User: The target is a bacterial carrier domain-containing protein: MNTIEEFVIKFAEQFESEDRESIKASTRYKDLEEWDSLTVLTIISMVNSTYNVELIGADVRGANTVEELYNLVVSRM
The starting nanobody, numbered sequentially, is: QVQLVESGGGLVQAGGSLRLSCAASGFSIKDRASAWYRQAPGKEREWVAAINPDGRRTKYADSVKGRFTISRDNAKNTVYLQMNSLKPEDTAVYYCYVLGDGNYWGQGTQVTVSA

The predicted pose of the binder on its target:
Amino acid sequence: MNTIEEFVIKFAEQFESEDRESIKASTRYKDLEEWDSLTVLTIISMVNSTYNVELIGADVRGANTVEELYNLVVSRM
Amino acid sequence: QVQLVESGGGLVQAGGSLRLSCAASGFSIKDRASAWYRQAPGKEREWVAAINPDGRRTKYADSVKGRFTISRDNAKNTVYLQMNSLKPEDTAVYYCYVLGDGNYWGQGTQVTVSA
Repeated sequence: MNTIEEFVIKFAEQFESEDRESIKASTRYKDLEEWDSLTVLTIISMVNSTYNVELIGADVRGANTVEELYNLVVSRM
Repeated sequence: QVQLVESGGGLVQAGGSLRLSCAASGFSIKDRASAWYRQAPGKEREWVAAINPDGRRTKYADSVKGRFTISRDNAKNTVYLQMNSLKPEDTAVYYCYVLGDGNYWGQGTQVTVSA
């Protein structure tokens, strides 16, 4: 099951702060308070384990919203 | 030459401890997040622990919380994993990872925990 709603849930699970509750498909994730290189790392790990897609740091930095990252992931499945 | 070299693996009895080291050469880790992954025979590689560049924020997989501690010494260009209260299910090849524009991986070190 490869829905954007599922991706948003998995993406949000990488956050431990109040940011987790605010995350939607339209969220510009680089603006989140908890956004840093550690969060980039855990998102790459989640995408690899859940979708079998290997992202690099540049991929995550190159997209701006959760939905844009989802579209990139799906395009590489 | 850019390289990550893991060390400190081995055979240990359940309940024991090991400390893994990951020494970087050819580049500096001080501005980069790092992590440990592991892969057991017949399983997918899984994330274990991660640490931010200055070492102040860490995250752990639920299966290792309270038993494993990730740390770093940026002056030595090295990342560590202290593994306590080891269980047979911790048996795996452990890989060091450093986040960059691409990804930097070590070659792995075997950890075997006997019952």

Expert: The structures and the effects on binding are all computational predictions, and none has been measured experimentally.

User: What do Leu99Phe and Asp101Gly do together in CDR3?

Expert: This mutant scores below the starting design, which remains the reference. Leu99 rests against the target's Ser37 and Val40, and Asp101 forms a salt bridge with its Arg61. The mutant cannot be placed reliably on the target. Added bulk or lost charge could be responsible, but the edits are not separated.

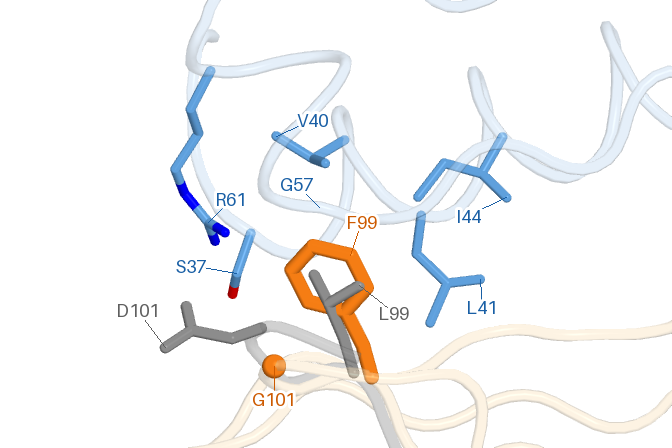
Leu99Phe and Asp101Gly near the target's Ser37, Val40 and Arg61, with old side chains gray, new ones orange and target residues blue. The close-ups each come from a single predicted structure, whose polar contacts are dashed; the description keeps to bonds found in a majority of the models.

User: What about Asn52Ser in CDR2 with Gly102Asp in CDR3?

Expert: The pair scores about level with the reference and is not kept. Asn52 lies against the target's Leu38, which the shorter serine only grazes. Gly102 brushes the target's Ile56, while aspartate finds no lasting partner.

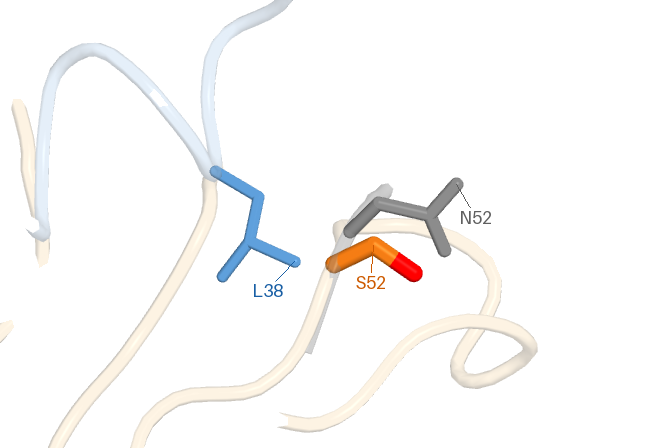
Asn52Ser beside the target's Leu38.

User: And Asn52Tyr with Lys59Ser, both in CDR2?

Expert: They score far below the reference, and the binding position becomes uncertain. Lys59 normally hydrogen-bonds to the target's Gln14 backbone, lies along Glu16 and Leu38, and pairs with Glu34. Serine has neither the reach nor the charge for that, and tyrosine might crowd the target's Leu38. Either edit could contribute.

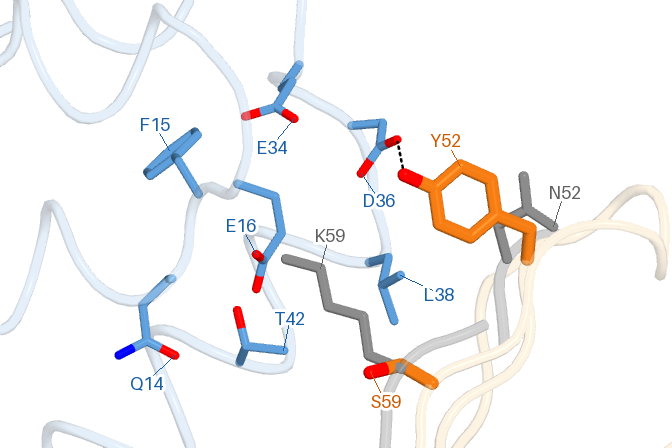
Lys59Ser and Asn52Tyr near the target's Gln14, Glu16, Glu34 and Leu38.

User: How does Leu99Glu fare in CDR3?

Expert: It scores above the reference and replaces it. Leucine offers only nonpolar contact with the target's Ser37 and Val40. Glutamate still meets Val40, reaches Leu41, hydrogen-bonds to Ser37 and forms a salt bridge with Arg61. Its carbon stem and charged tip seem to suit a hydrophobic patch with a basic rim. The binder also gains a backbone hydrogen bond from Gly100 to the target's Gly57, and a salt bridge from Arg45 to the target's Glu54.

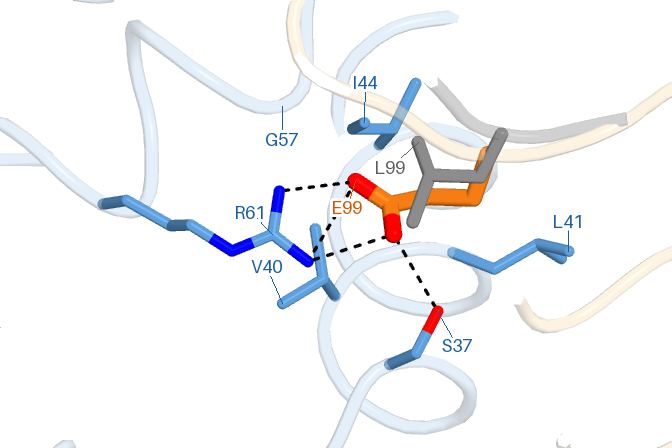
Leu99Glu among the target's Ser37, Val40, Leu41 and Arg61.

User: What happens with Arg32Leu in CDR1?

Expert: The mutant falls far below the reference. Arg32 only skims the target's Ser37, and leucine makes no persistent contact. The binder's Ala33 loses the target's Leu38, while Glu99 loses Leu41 and its hydrogen bond to Ser37. Arginine may support the neighboring loops, since its direct contact hardly explains the drop.

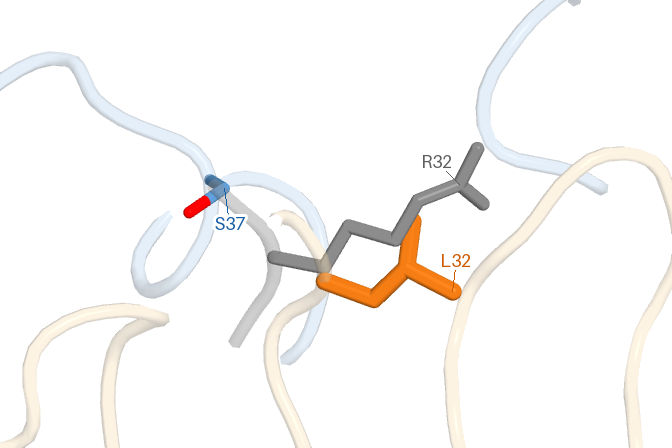
Arg32Leu near the target's Ser37.

User: And Gly102Arg in CDR3?

Expert: This one scores above the reference and is carried forward. Arginine, like glycine, only brushes the target's Ile56. Nearby, the binder's Gly100 gains a backbone hydrogen bond with the target's Ala58, and Asn103 gains a hydrogen bond to the target's Glu54. Arg45 loses its salt bridge, and Glu99 its contact with the target's Leu41. The benefit may come indirectly, through how CDR3 sits.

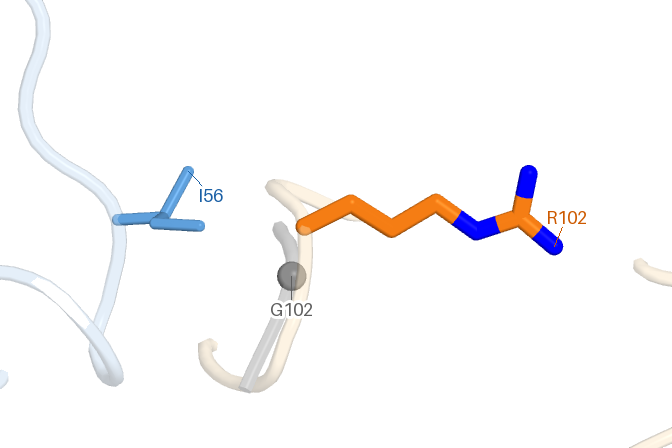
Gly102Arg beside the target's Ile56.

User: What does Ile51Leu do in CDR2?

Expert: It scores far below the reference. Ile51 has only a faint contact with the target's Leu38, yet the leucine mutant has no dependable placement. This position usually faces the nanobody's core, so different branching might disturb CDR2, though the contacts do not show a cause.

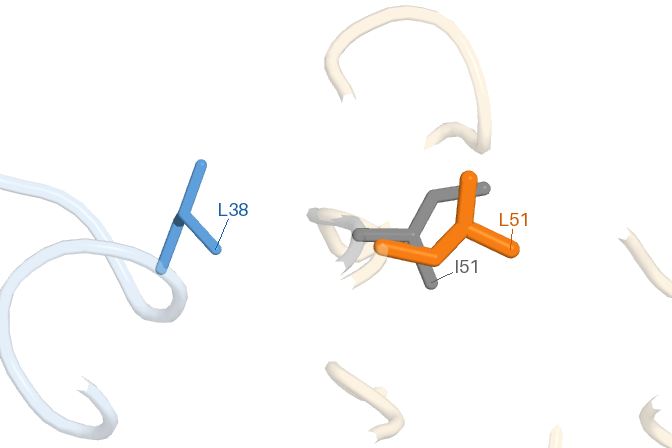
Ile51Leu near the target's Leu38.

User: How about Gly100Asn in CDR3?

Expert: The result is below the reference. Glycine's backbone hydrogen-bonds to the backbones of the target's Gly57 and Ala58, and asparagine keeps only the Gly57 bond. Gains elsewhere, including a salt bridge from Lys59 to the target's Glu16, do not compensate. Glycine's flexibility probably helps the backbones meet.

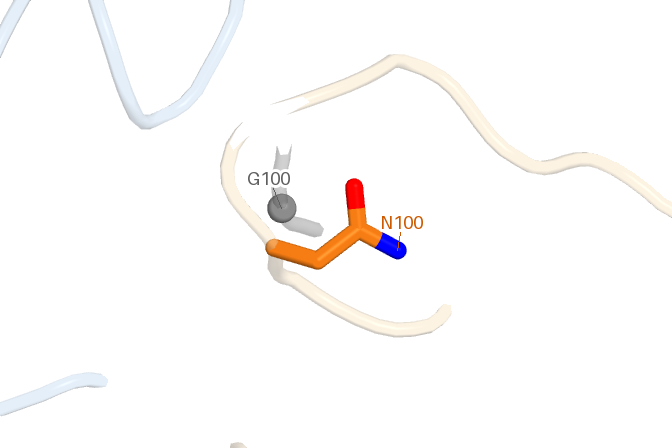
Gly100Asn, with no target residue close enough to be drawn.

User: What about Lys59Gly in CDR2?

Expert: That mutant scores far below the reference, with no trustworthy placement on the target. Glycine removes the side chain that bonds to the target's Gln14 backbone and lies against Glu16 and Leu38. As the earlier serine mutant hinted, a long, positive residue seems to matter beside this acidic loop.

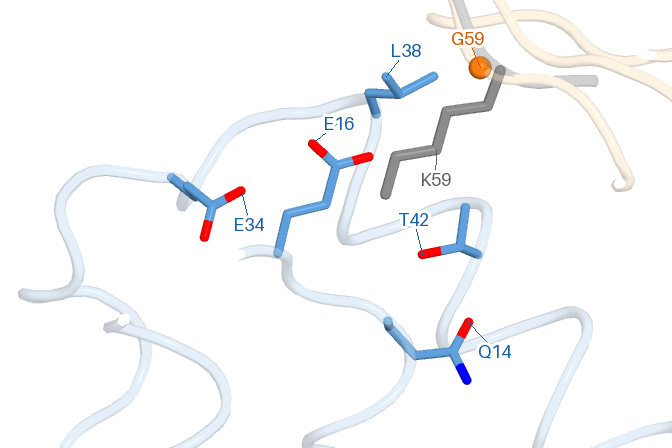
Lys59Gly near the target's Gln14, Glu16, Glu34 and Leu38.

User: And Pro53Lys, also in CDR2?

Expert: It scores above the reference and takes its place. Both residues lie against the target's Ser37, but lysine adds a hydrogen bond to it through the backbone, plausibly helped by the backbone NH that proline lacks. The binder's Asn52 now bonds to the target's Asp36, while Arg57 meets Asp36 and bonds to the Glu34 backbone. In exchange, the binder's Ala33 and Glu99 lose hydrogen bonds to Ser37, and Ala33 leaves the target's Leu38.

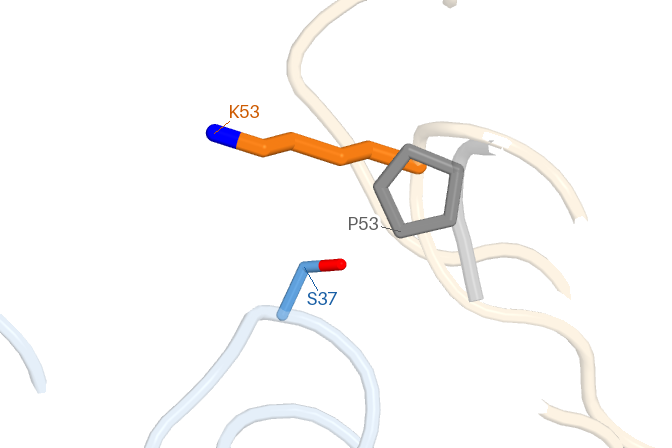
Pro53Lys beside the target's Ser37.

User: What comes of Ala50Leu in CDR2?

Expert: It scores about the same as the reference, so alanine stays. Alanine scarcely reaches the target's Leu38 and Leu41, whereas leucine sits against both. However, the binder's Ala35 loses Leu41 and its Arg57 loses Leu38, so the added bulk seems mostly to trade contacts.

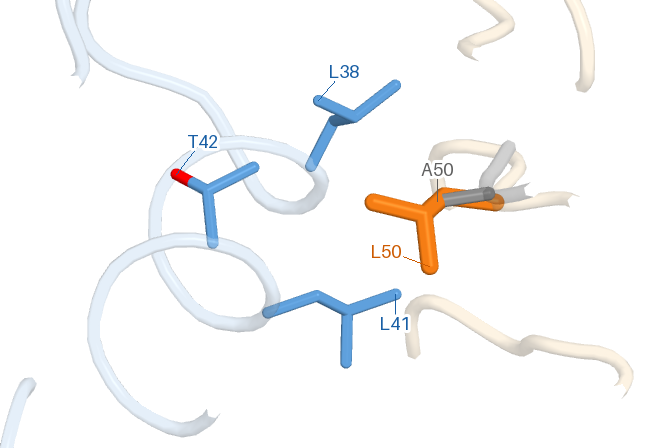
Ala50Leu near the target's Leu38, Leu41 and Thr42.

User: What about Ala33Met in CDR1?

Expert: The mutant lands far below the reference. Alanine fits against the target's Ser37 and Leu41. Methionine meets Leu38 and Leu41 instead, and the binder shifts. Its Asn52 loses the bond to the target's Asp36, and its Lys53 comes away from Ser37. The space is probably too tight for a long side chain.

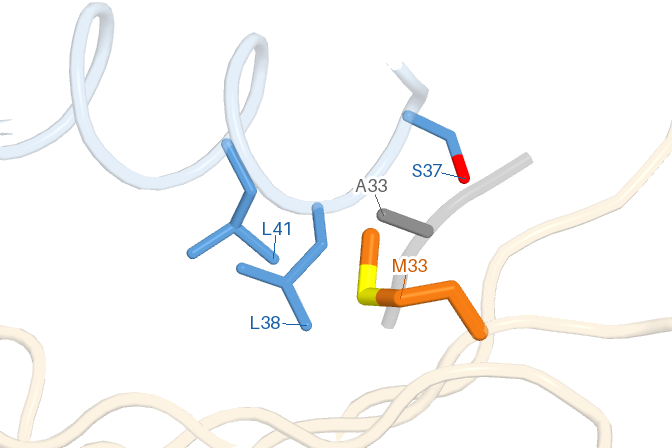
Ala33Met among the target's Ser37, Leu38 and Leu41.

User: And Ala33Gly?

Expert: Glycine scores below the reference. Without the methyl group, position 33 hardly reaches the target's Ser37 and Leu41, and the binder's Ala35 also loses Leu41. This likely leaves a small gap against the target's helix.

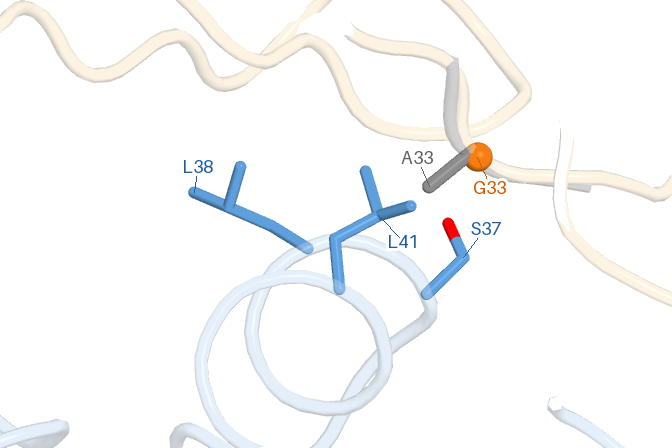
Ala33Gly near the target's Ser37, Leu38 and Leu41.

User: What if Ala33Gly comes with Ser34Ala in CDR1?

Expert: That pair also scores below the reference. Gly33 again makes only faint contacts, and Ala35 again loses the target's Leu41, though Glu99 gains the target's Val40. Position 34 just skims Leu41 as either serine or alanine, so it apparently cannot fill the gap.

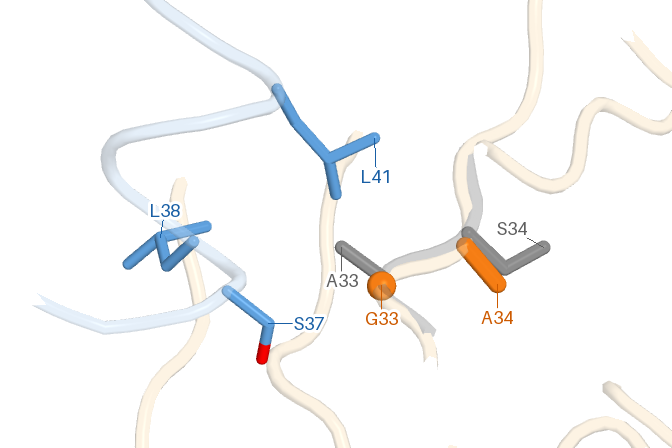
Ala33Gly and Ser34Ala near the target's Ser37, Leu38 and Leu41.

User: And Ser34Ala alone?

Expert: It scores on a par with the reference and is not adopted. Contact with the target's Leu41 stays marginal, while the binder's Lys59 gains contact with the target's Glu16. The hydroxyl seems dispensable, which points to Ala33Gly as the cause of the previous drop.

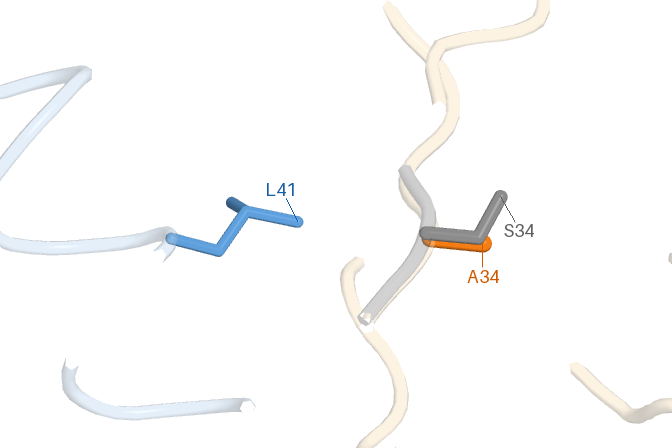
Ser34Ala beside the target's Leu41.

User: What does the reversion Glu99Leu do in CDR3?

Expert: It scores far below the reference. Leucine lies against the target's Val40 and Leu41 but cannot keep glutamate's salt bridge with Arg61, which passes to the binder's Asp101. Gly100 loses its bond to the target's Ala58, and Arg57 its bond to the target's Glu34 backbone. The negative charge appears to work better from position 99.

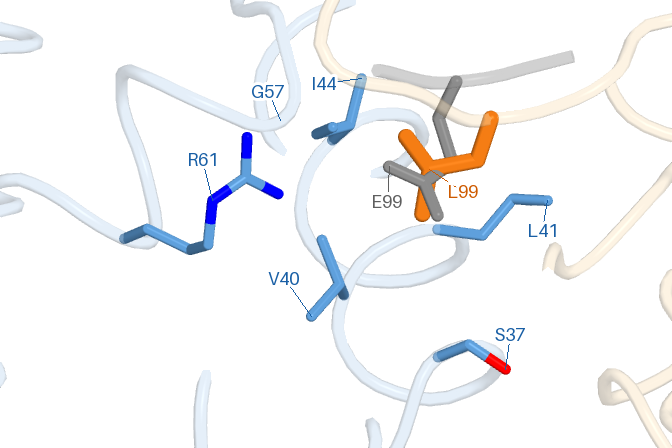
Glu99Leu among the target's Val40, Leu41 and Arg61.

User: How do Ala33Gly and Ala50Leu fare together?

Expert: Together they score above the reference and become the new one, although neither helps alone. Gly33 largely gives up alanine's contacts with the target's Ser37 and Leu41, while Leu50 closes onto Leu41, which Ala50 hardly reaches. Ala35 loses that contact, but the framework's Trp47 gains a hydrogen bond to the target's Ser45, and Glu99 meets the target's Val40 and Gly57. Glycine plausibly frees room that lets leucine fit.

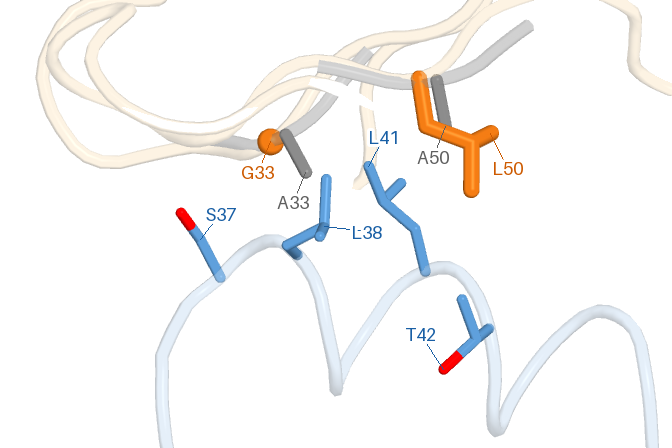
Ala33Gly and Ala50Leu around the target's Ser37, Leu38, Leu41 and Thr42.

User: What about Leu50Ile in CDR2 with Tyr97Ala in CDR3?

Expert: This mutant scores far below the reference. Isoleucine extends position 50's contact from the target's Leu41 to Leu38 and Thr42, but Ala97 loses the tyrosine's hold on Leu41. The bond to the target's Ser45 passes from the binder's Trp47 to its Tyr37, and Lys53 loses its close fit to the target's Ser37. Removing the ring may uncover Leu41, but neither edit is tested alone.

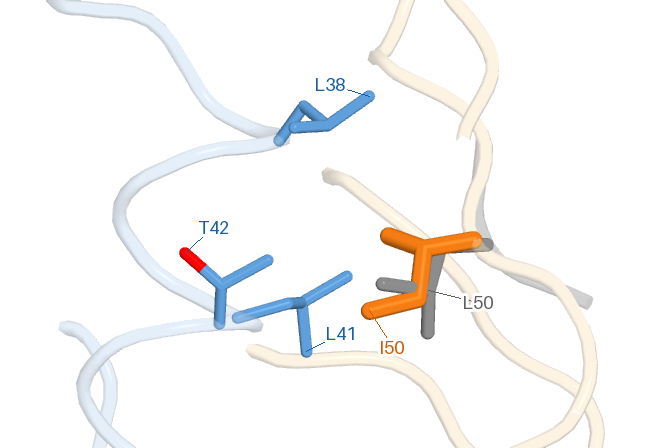
Leu50Ile near the target's Leu38, Leu41 and Thr42.

User: Which design is best overall?

Expert: The best combines Ala33Gly, Ala50Leu, Pro53Lys, Leu99Glu and Gly102Arg. It scores far above the start and has a confidently predicted interface.

Its sequence is: QVQLVESGGGLVQAGGSLRLSCAASGFSIKDRGSAWYRQAPGKEREWVALINKDGRRTKYADSVKGRFTISRDNAKNTVYLQMNSLKPEDTAVYYCYVEGDRNYWGQGTQVTVSA

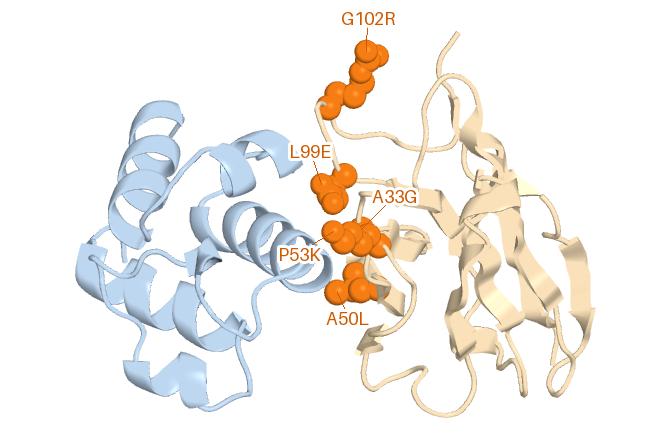
The final complex, with the target pale blue, the binder pale orange and the side chains that differ from the start as orange spheres.

User: What does this target want from a binder?

Expert: The predictions favor a fitted hydrophobic center flanked by complementary charges. The binder's Leu50 and Tyr97 cover the target's Leu41, with Gly33 apparently leaving room, while Trp47 bonds to the target's Ser45.

On one flank, they favor long, positive side chains at binder positions 57 and 59, facing the target's Glu34, Asp36 and Glu16. The binder's compact, polar Asn52 bonds to Asp36, and Lys53 offers its backbone to the target's Ser37.

On the other flank, they favor glutamate at binder position 99 for the target's Arg61, and glycine at 100 for backbone bonds with the target's Gly57 and Ala58. The binder's Asn103 bonds to the target's Glu54 and Leu55 backbone, with Arg102 seemingly helping indirectly.

In the binder, they argue against bulk at 33, glycine there without leucine at 50, a nonpolar residue at 99, and shortening Lys59. They also disfavor leucine in place of Arg32 or Ile51, even though both residues make little direct contact.